A methionine lies in the middle of this site on human UPF0696 protein C11orf68, with small alanines on one side and a mix of polar and aromatic residues on the other.

Target sequence: EDGFTAEHLAAEAMAADMDPWLVFDARTTPATELDAWLAKYPPSQVTRYGDPGSPNSEPVGWIAVYGQGYSPNSGDVQGLQAAWEALQTSGRPITPGTLRQLAITHHVLSGKWLMHLAPGFKLDHAWAGIARAVVEGQLQVAKVSPRAKEGGRQVICVYTDDFTDRLGVLEADSAIRAAGIKCLLTYKPDVYTYLGIYRANRWHLCPTLYESRFQLGGSARGSRVLDRANNVELT

The starting design is an 85-residue minibinder that meets the site with helices 2 and 3: SPEEIREEIEELLEKAEELLEEAEKLFKEGVDPRKAKELLMEVFKLLWEALRLAEKLGNRELLERAYELIRRAWRLLLKLRELLK

The predicted pose of the binder on its target:
């Protein structure tokens, strides 16, 4: 019965950020090299700690593709953390609006669409489609987790610059769907990640802001997107 | 027994705090941030177990001690992430 708290799960995810990444950086690498790189490092075969027989001999925290326009900006994460700590001891209510305002005030506005897939062809195919969309400029940056020893689902994260910009978030959803992705997508603002707020948290916050479901028979790149905070369909 | 569970929680919290202090020192010195990361991951493991037991016991004081250490550990984790990224 060795479950992890929400904070511990977040810590493990953050620890992966601090291990080496395998990166295809379109800002410095010709697009013609992408297919060879994808074939060398399929996410279903790259292992978290460098298992025998895998393409990597060292730990890998993430496999990532940076687009031509990728410009990292985490915002004021230190100030965000300080304000969050003060709020927790203030006695004031903690609500989703609280988290939104903290993110705005400290310019920690990025977020990501998430998809969870089992290791194998579906995962590798989905990742290749996302990676191509990034290199071609329809998406800005994406990453995928390596294979865990226990063989659980892996995650592909597709980033957007500003979770408060609904149009930009919906455009990223459309670009993901245009890459042939039909699975459930969930959107999580990075503010929740930096503060270590996962699904089972002590404030009962829901870190998932949007859900996207592929809509068979709808528009060519359509999906049904639900705003989880307001229980409102956006499409 | 409840007293045995309380003693176990206190041992976990004490060990977690010792490791956290060591990790904070290593970070401050800048010599071995990878070791600081390893210690910090162990800190979270100990604190998870302490939280689990403290919730079973229903002991608010021990829960708040665990949460306070978690906040401190998370603060260091963010600093390490920035350094090692």
């Amino acid at each position: 019965e060795d479950g992890f708290t929400a904070e511990h799960l977040a810590a493990e995810a953050m620890a992966a950020d601090m291990d080496p990444w395998l990166v295809f950086d379109a800002r410095t690498t010709p697009a013609t090299e992408l297919d060879a790189w994808l074939a060398k490092y399929p996410p279903s075969q790259v292992t978290r700690y460098g298992d025998p027989g895998s393409p990597n001999s060292e730990p890998v925290g993430w496999i990532a593709v940076y687009g031509q326009g990728y410009s990292p900006n985490s915002g004021d994460v230190q100030g965000l953390q300080a304000a969050w700590e003060a709020l927790q001891t203030s006695g004031r209510p903690i609500t989703p609006g609280t988290l939104r305002q903290l993110a705005i005030t400290h310019h920690v506005l990025s977020g990501k669409w998430l998809m969870h897939l089992a290791p194998g062809f579906k995962l590798d195919h989905a990742w290749a489609g996302i990676a191509r969309a990034v290199v071609e400029g329809q998406l800005q940056v994406a990453k995928v987790s390596p294979r865990a020893k226990e063989g659980g689902r892996q995650v592909i994260c597709v980033y957007t610059d500003d979770f408060t910009d609904r149009l930009g978030v919906l455009e990223a959803d459309s670009a993901i769907r245009a890459a042939g992705i039909k699975c459930l997508l969930t959107y999580k603002p990075d503010v929740y990640t930096y503060l270590g707020i996962y699904r089972a948290n002590r404030w009962h916050l829901c870190p998932t802001l949007y859900e996207s479901r592929f809509q068979l028979g709808g528009s060519a790149r359509g999906s049904r997107v639900l705003d989880r905070a307001n229980n409102v369909e956006l499409t | 027994s409840p007293e045995e569970i309380r003693e176990e929680i206190e041992e976990l919290l004490e060990k977690a705090e010792e490791l956290l202090e060591e990790a904070e020192k290593l970070f401050k010195e800048g010599v071995d941030p990878r070791k600081a990361k390893e210690l910090l991951m162990e800190v979270f493991k100990l604190l998870w177990e302490a939280l689990r037991l403290a919730e079973k016991l229903g002991n608010r004081e021990l829960l708040e001690r665990a949460y306070e250490l978690i906040r401190r550990a998370w603060r260091l984790l963010l600093k390490l992430r920035e350094l090692l990224k």

Structures and binding outcomes alike are computed rather than measured, and reflect how a prediction model judges each interface.

## Mutant 1: L51I/R75E

Binder Leu51, on helix 2, grazes target Thr5, while Arg75, on helix 3, forms a salt bridge with target Glu85. The mutant is predicted to bind more weakly and is dropped. Ile51 has no lasting contact, and Glu75 puts a negative charge beside Glu85. Repulsion may contribute, but the replacements are not separated here.

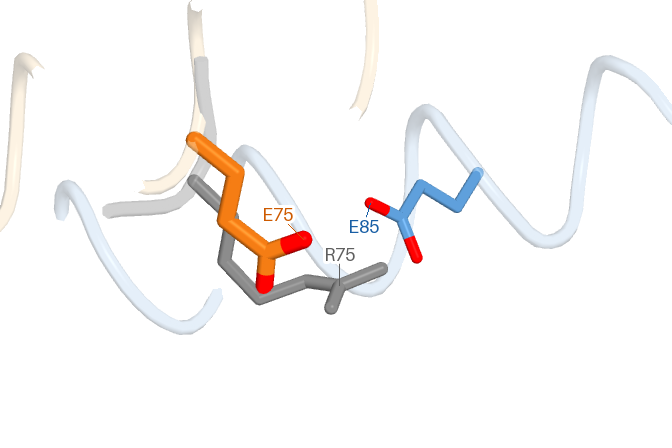
R75E beside target Glu85, with the old side chain gray, the new one orange and the target blue. Only one of the repeated predictions is pictured each time, with dashes for its possible hydrogen bonds; a bond that most other predictions lack is treated as absent in the text.

## Mutant 2: E38L/R75E

Binder Arg75, the partner of target Glu85, now changes along with Glu38, a helix 2 residue without a regular target contact. Predicted binding is about the same, so the starting design stays. Neither new residue engages the target, and binder Arg71 pairs with Glu85. That bridge also forms in mutant 1, so it cannot explain the different outcomes.

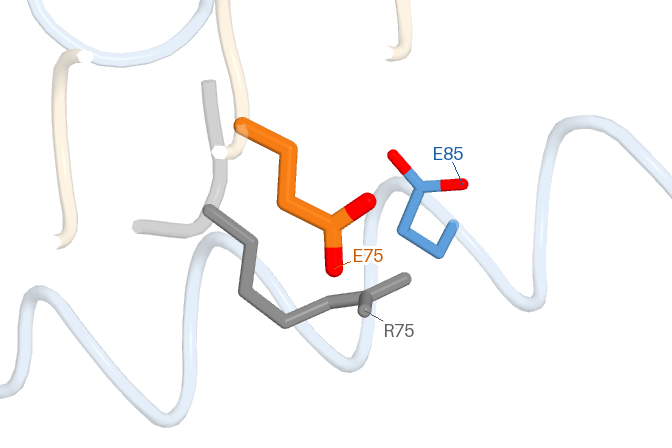
R75E with target Glu85.

## Mutant 3: R71Q/L84Y

On helix 3, binder Arg71 sits near the like-charged target Arg202, and Leu84 rests against target Met18. This pair is predicted to bind more tightly and becomes the working design. Gln71 lies against target Trp203, while Tyr84 only brushes Met18. Relief of charge repulsion is a plausible reason, though neither replacement is tested alone.

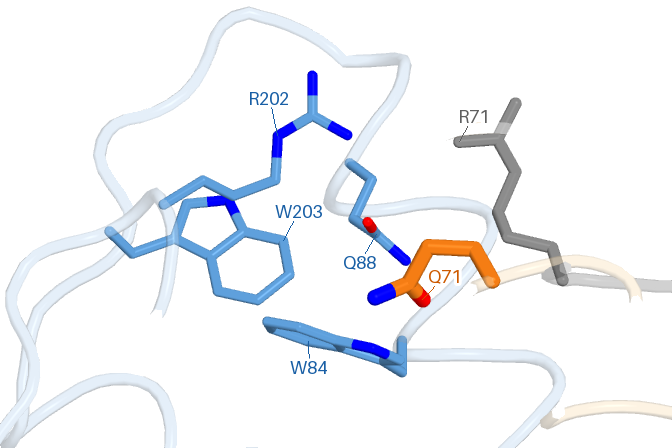
R71Q among target Trp84, Gln88, Arg202 and Trp203.

## Mutant 4: W74F

Binder Trp74, on helix 3, nestles among target Ala10, Ala11, the central Met14, Leu195, Gly196 and Tyr198, and hydrogen-bonds to the backbone of Tyr194. With phenylalanine the design is predicted to bind more weakly, so tryptophan stays. Phe74 loses Ala10, Leu195 and the hydrogen bond. The pocket probably needs both the larger indole ring and its NH donor.

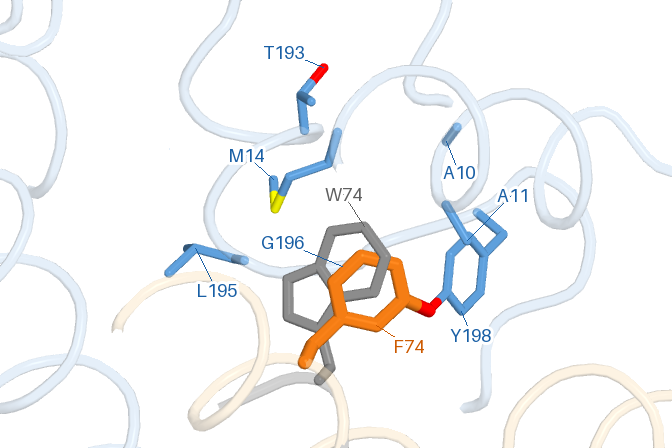
W74F amid target Ala10, Ala11, Met14, Thr193, Leu195, Gly196 and Tyr198.

## Mutant 5: Q71R/R75E/Y84F

Binder Gln71 touches target Trp203, Arg75 pairs with target Glu85, and Tyr84 skims target Met18. Weaker binding is predicted, and the mutant is set aside. Arg71 takes over the bridge to Glu85, Glu75 sits near that same acid, and Phe84 leans on Met18. The lost glutamine contact and the neighboring negative charges may outweigh the gains.

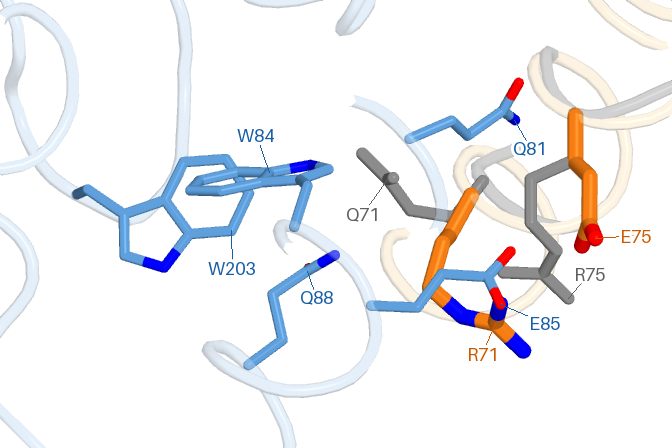
Q71R/R75E near target Gln81, Trp84, Glu85 and Trp203.

## Mutant 6: K37R

On helix 2, binder Lys37 lies against target Ala15 and Met18 and bridges to Asp19, close to the target's positive Arg48. The prediction is essentially unchanged, and the replacement is not kept. Arg37 preserves these contacts and adds a hydrogen bond to the Ala15 backbone. Either long, positive side chain seems to serve.

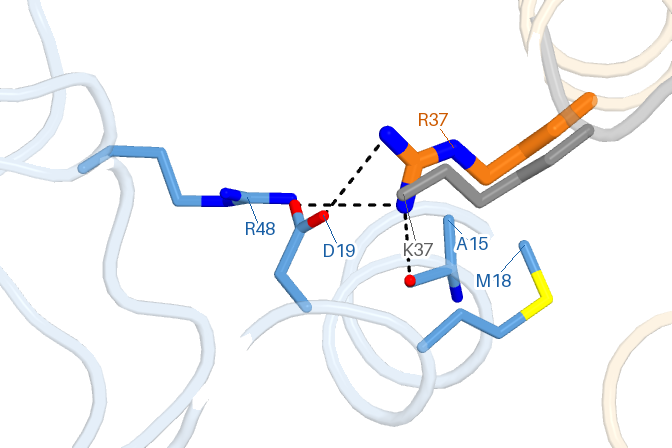
K37R with target Ala15, Met18, Asp19 and Arg48.

## Mutant 7: K37R/R75Q

Binder Lys37 and Arg75 form salt bridges with target Asp19 and Glu85, respectively. The double mutant is predicted to bind more tightly, and both replacements carry forward. Arg37 behaves as before, while Gln75 trades the salt bridge for hydrogen bonds to target Gln81. Binder Gln71 and Trp74 gain hydrogen bonds to the target backbone at Leu195 and Thr193. Since K37R alone makes little difference, R75Q probably drives the gain, perhaps by letting helix 3 seat better.

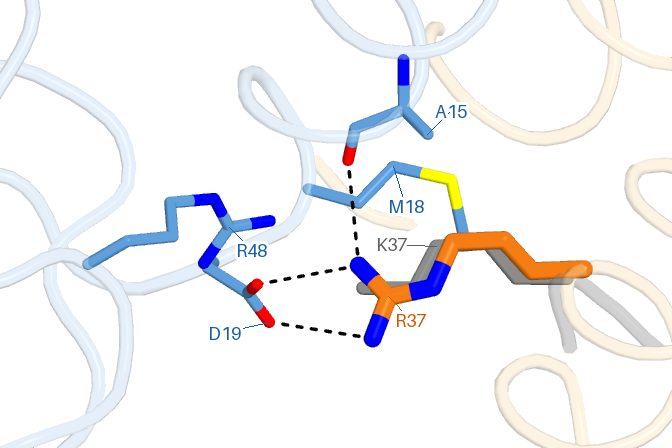
K37R beside target Ala15, Met18, Asp19 and Arg48.

## Mutant 8: Q75V/K79Y

Binder Gln75 hydrogen-bonds to target Gln81, which Lys79 also touches from the next turn of helix 3. Predicted binding holds level, leaving the working design as it is. Both new side chains press against Gln81, and Tyr79 also reaches target Gln78. Added packing may offset the lost hydrogen bonds.

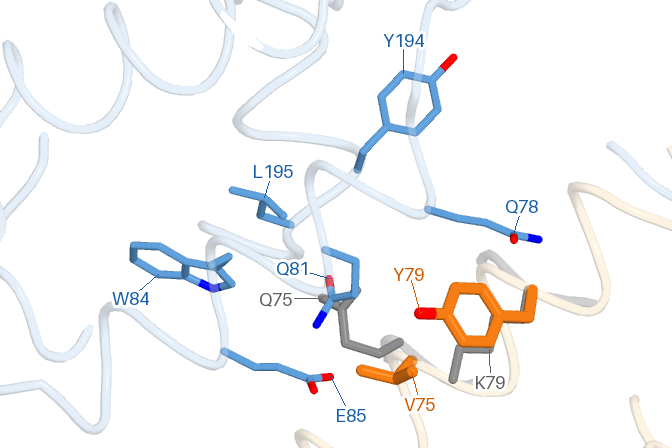
Q75V/K79Y near target Gln78, Gln81, Trp84 and Glu85.

## Mutant 9: Q71R/Q75E/Y84L

Binder Gln71 now hydrogen-bonds to target Trp84 and the Leu195 backbone while touching Trp203. Gln75 holds target Gln81, and Tyr84 grazes target Met18. This combination is predicted to bind far more weakly and is discarded. Arg71 bridges to target Glu85, Glu75 brings a like charge near that acid, and Leu84 meets Met18. Exchanging both glutamines' hydrogen bonds for charged contacts is the likely cost.

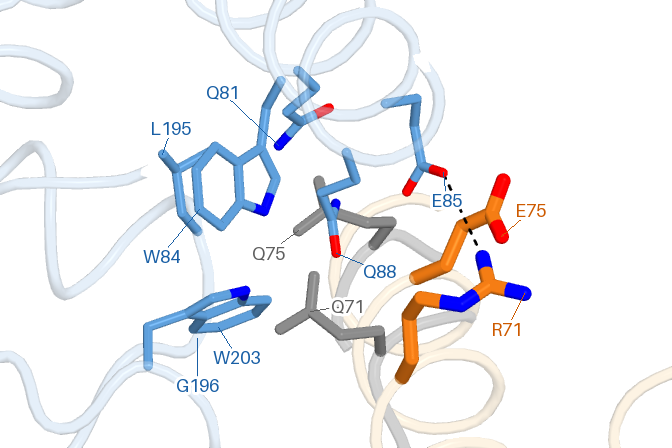
Q71R/Q75E among target Gln81, Trp84, Glu85, Leu195 and Trp203.

## Mutant 10: Y67W/Q71R/K79R

Along helix 3, binder Tyr67 rests on target Arg202, Gln71 contacts target Trp84, Leu195 and Trp203, and Lys79 touches target Gln81. The mutant is predicted to bind about as tightly and is not adopted. Trp67 keeps the Arg202 contact, Arg71 pairs with target Glu85, and Arg79 hardly reaches Gln81. Losing Gln71 is thus tolerable in this combination, possibly because binder Gln75 remains or the other replacements compensate.

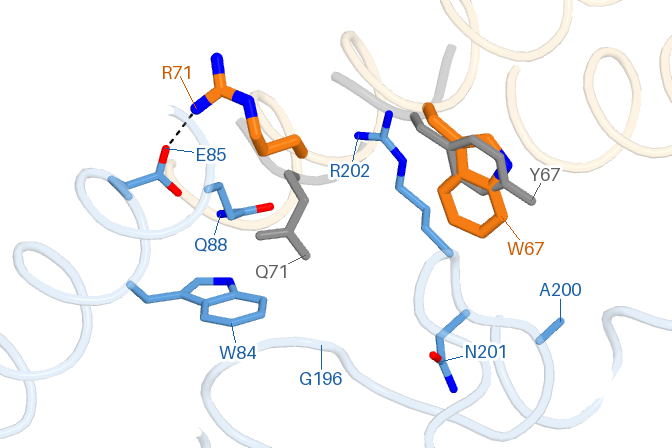
Y67W/Q71R near target Trp84, Glu85, Gln88 and Arg202.

## Mutant 11: Q71R/Q75R

Binder Gln71 and Gln75 supply hydrogen bonds to target Trp84, Leu195 and Gln81. With arginine at both positions, predicted binding is far weaker, and the glutamines stay. Both arginines bridge to target Glu85, but Arg71 also approaches target Arg202. Binder Trp74 loses its bond to target Thr193, and Leu78 loses contact with target Met14. The long, charged side chains may unsettle the center of the interface.

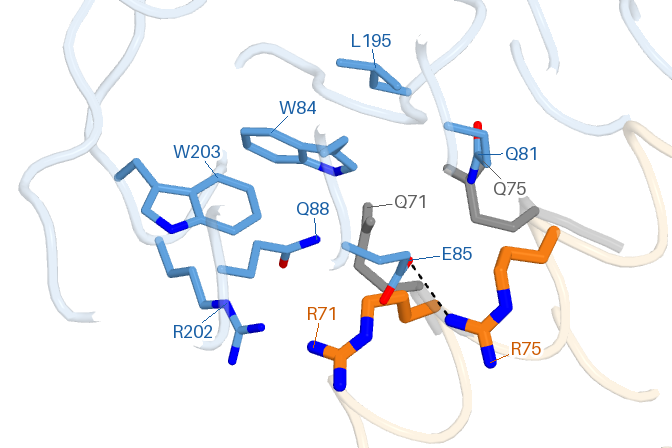
Q71R/Q75R with target Gln81, Trp84, Glu85, Leu195 and Arg202.

## Mutant 12: Q75M/L78V

Binder Gln75 bonds to target Gln81, and Leu78, also on helix 3, sits among target Met14, Val77, Gln81 and Tyr194. Predicted to bind slightly more tightly, this mutant becomes the working design. Met75 keeps a backbone hydrogen bond with Gln81 and lies across target Gln81, Trp84 and Leu195. Val78 retains the leucine's neighbors except Val77, and binder Arg81 gains a hydrogen bond to Tyr194. Broader nonpolar packing may explain the small gain, though either replacement could be responsible.

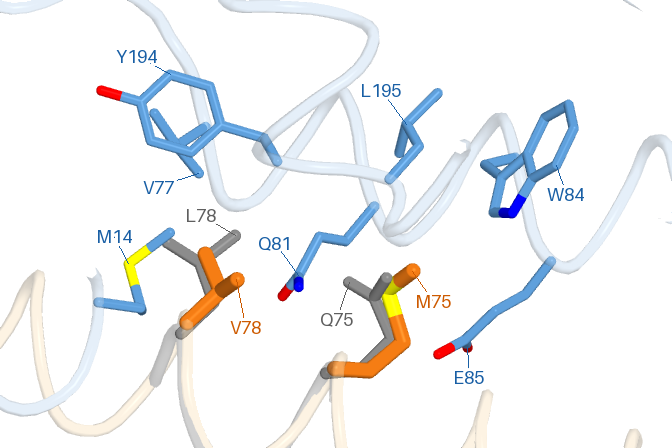
Q75M/L78V amid target Met14, Val77, Gln81, Trp84, Tyr194 and Leu195.

## Mutant 13: E64D

Binder Glu64, early in helix 3, forms a salt bridge with target Arg202. Shortening it leaves predicted binding much the same, and glutamate is retained. Asp64 scarcely reaches Arg202, which suggests that this outlying bridge contributes little.

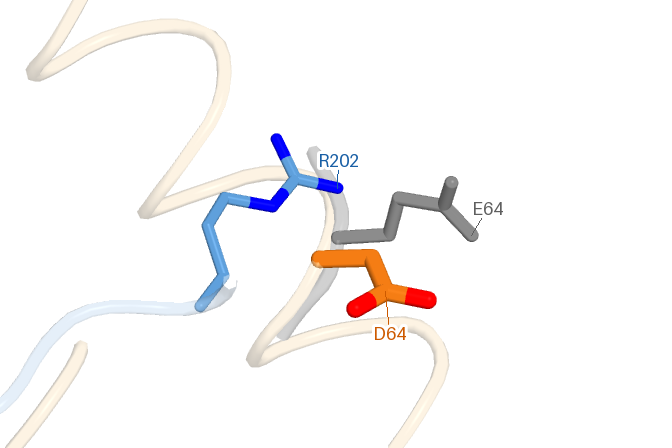
E64D beside target Arg202.

## Mutant 14: M75R

Binder Met75 covers target Gln81, Trp84 and Leu195. No clear change in binding is predicted, so methionine remains. Arg75 exchanges that packing for a salt bridge with target Glu85, and binder Gln71 shifts its hydrogen bonding to target Gln88. The trade appears even, so arginine at 75 is unlikely to explain mutant 11 by itself.

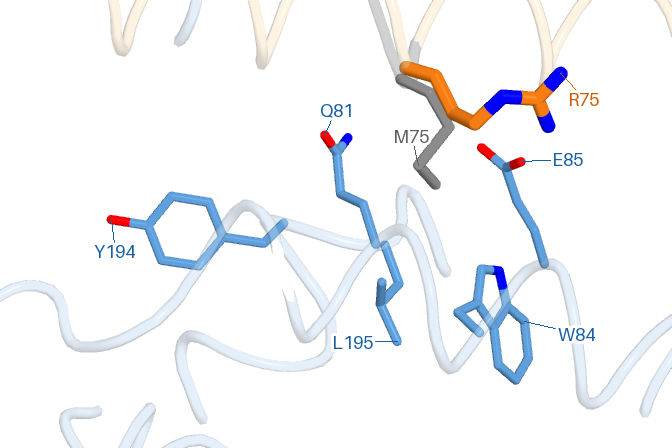
M75R among target Gln81, Trp84, Glu85, Tyr194 and Leu195.

## Mutant 15: K79R

Binder Lys79 lies against target Gln81. The arginine version is predicted to bind about equally well and is not carried forward. Arg79 makes the same contact, consistent with a swap that preserves charge and a long, flexible chain.

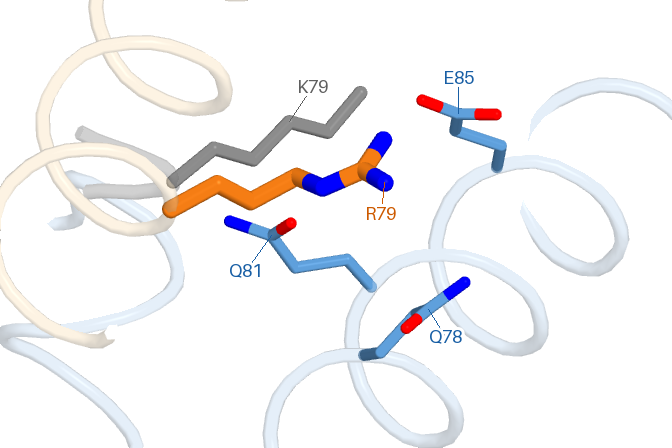
K79R near target Gln78, Gln81 and Glu85.

## The resulting design

The best design is mutant 12, which carries K37R/R71Q/R75M/L78V/L84Y relative to the start. It is predicted to bind far more tightly than the starting design, and its interface is modelled with confidence.

Final sequence: SPEEIREEIEELLEKAEELLEEAEKLFKEGVDPRKARELLMEVFKLLWEALRLAEKLGNRELLERAYELIQRAWMLLVKLRELYK

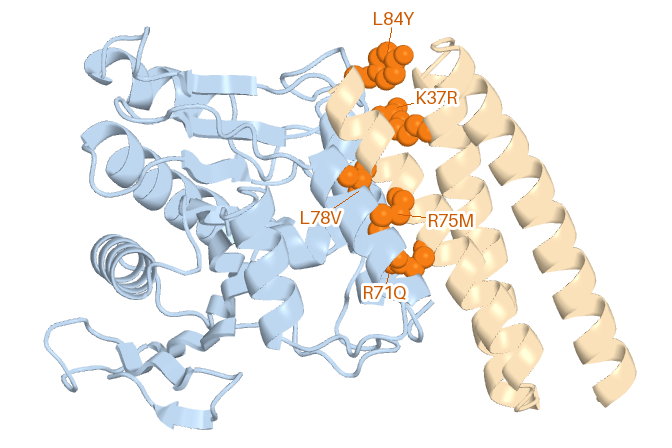
The final complex, with the target pale blue, the binder pale orange and side chains that differ from the start as orange spheres.

## What the target wants

The predictions favor tryptophan at binder position 74, filling the pocket beside target Met14 and bonding to the target backbone. They generally favor neutral glutamine at 71, facing target Trp84, Leu195 and Trp203. Position 75 is more permissive: methionine or glutamine suits it, and valine or arginine is tolerated alongside binder Gln71.

Around this core, the models place an aliphatic residue at 78 against target Met14, and positive side chains at 37 and 81 against target Asp19 and Asp17. Binder Met41, Phe44 and Trp48 cover target Ala11, although they, like Arg81, are never varied. Conservative replacements at 64 and 79 matter little.

The predictions argue against shrinking Trp74 to phenylalanine and against combining Arg71 with either glutamate or arginine at 75. At this site, extra salt bridges to target Glu85 are no reliable substitute for close packing and neutral hydrogen bonds.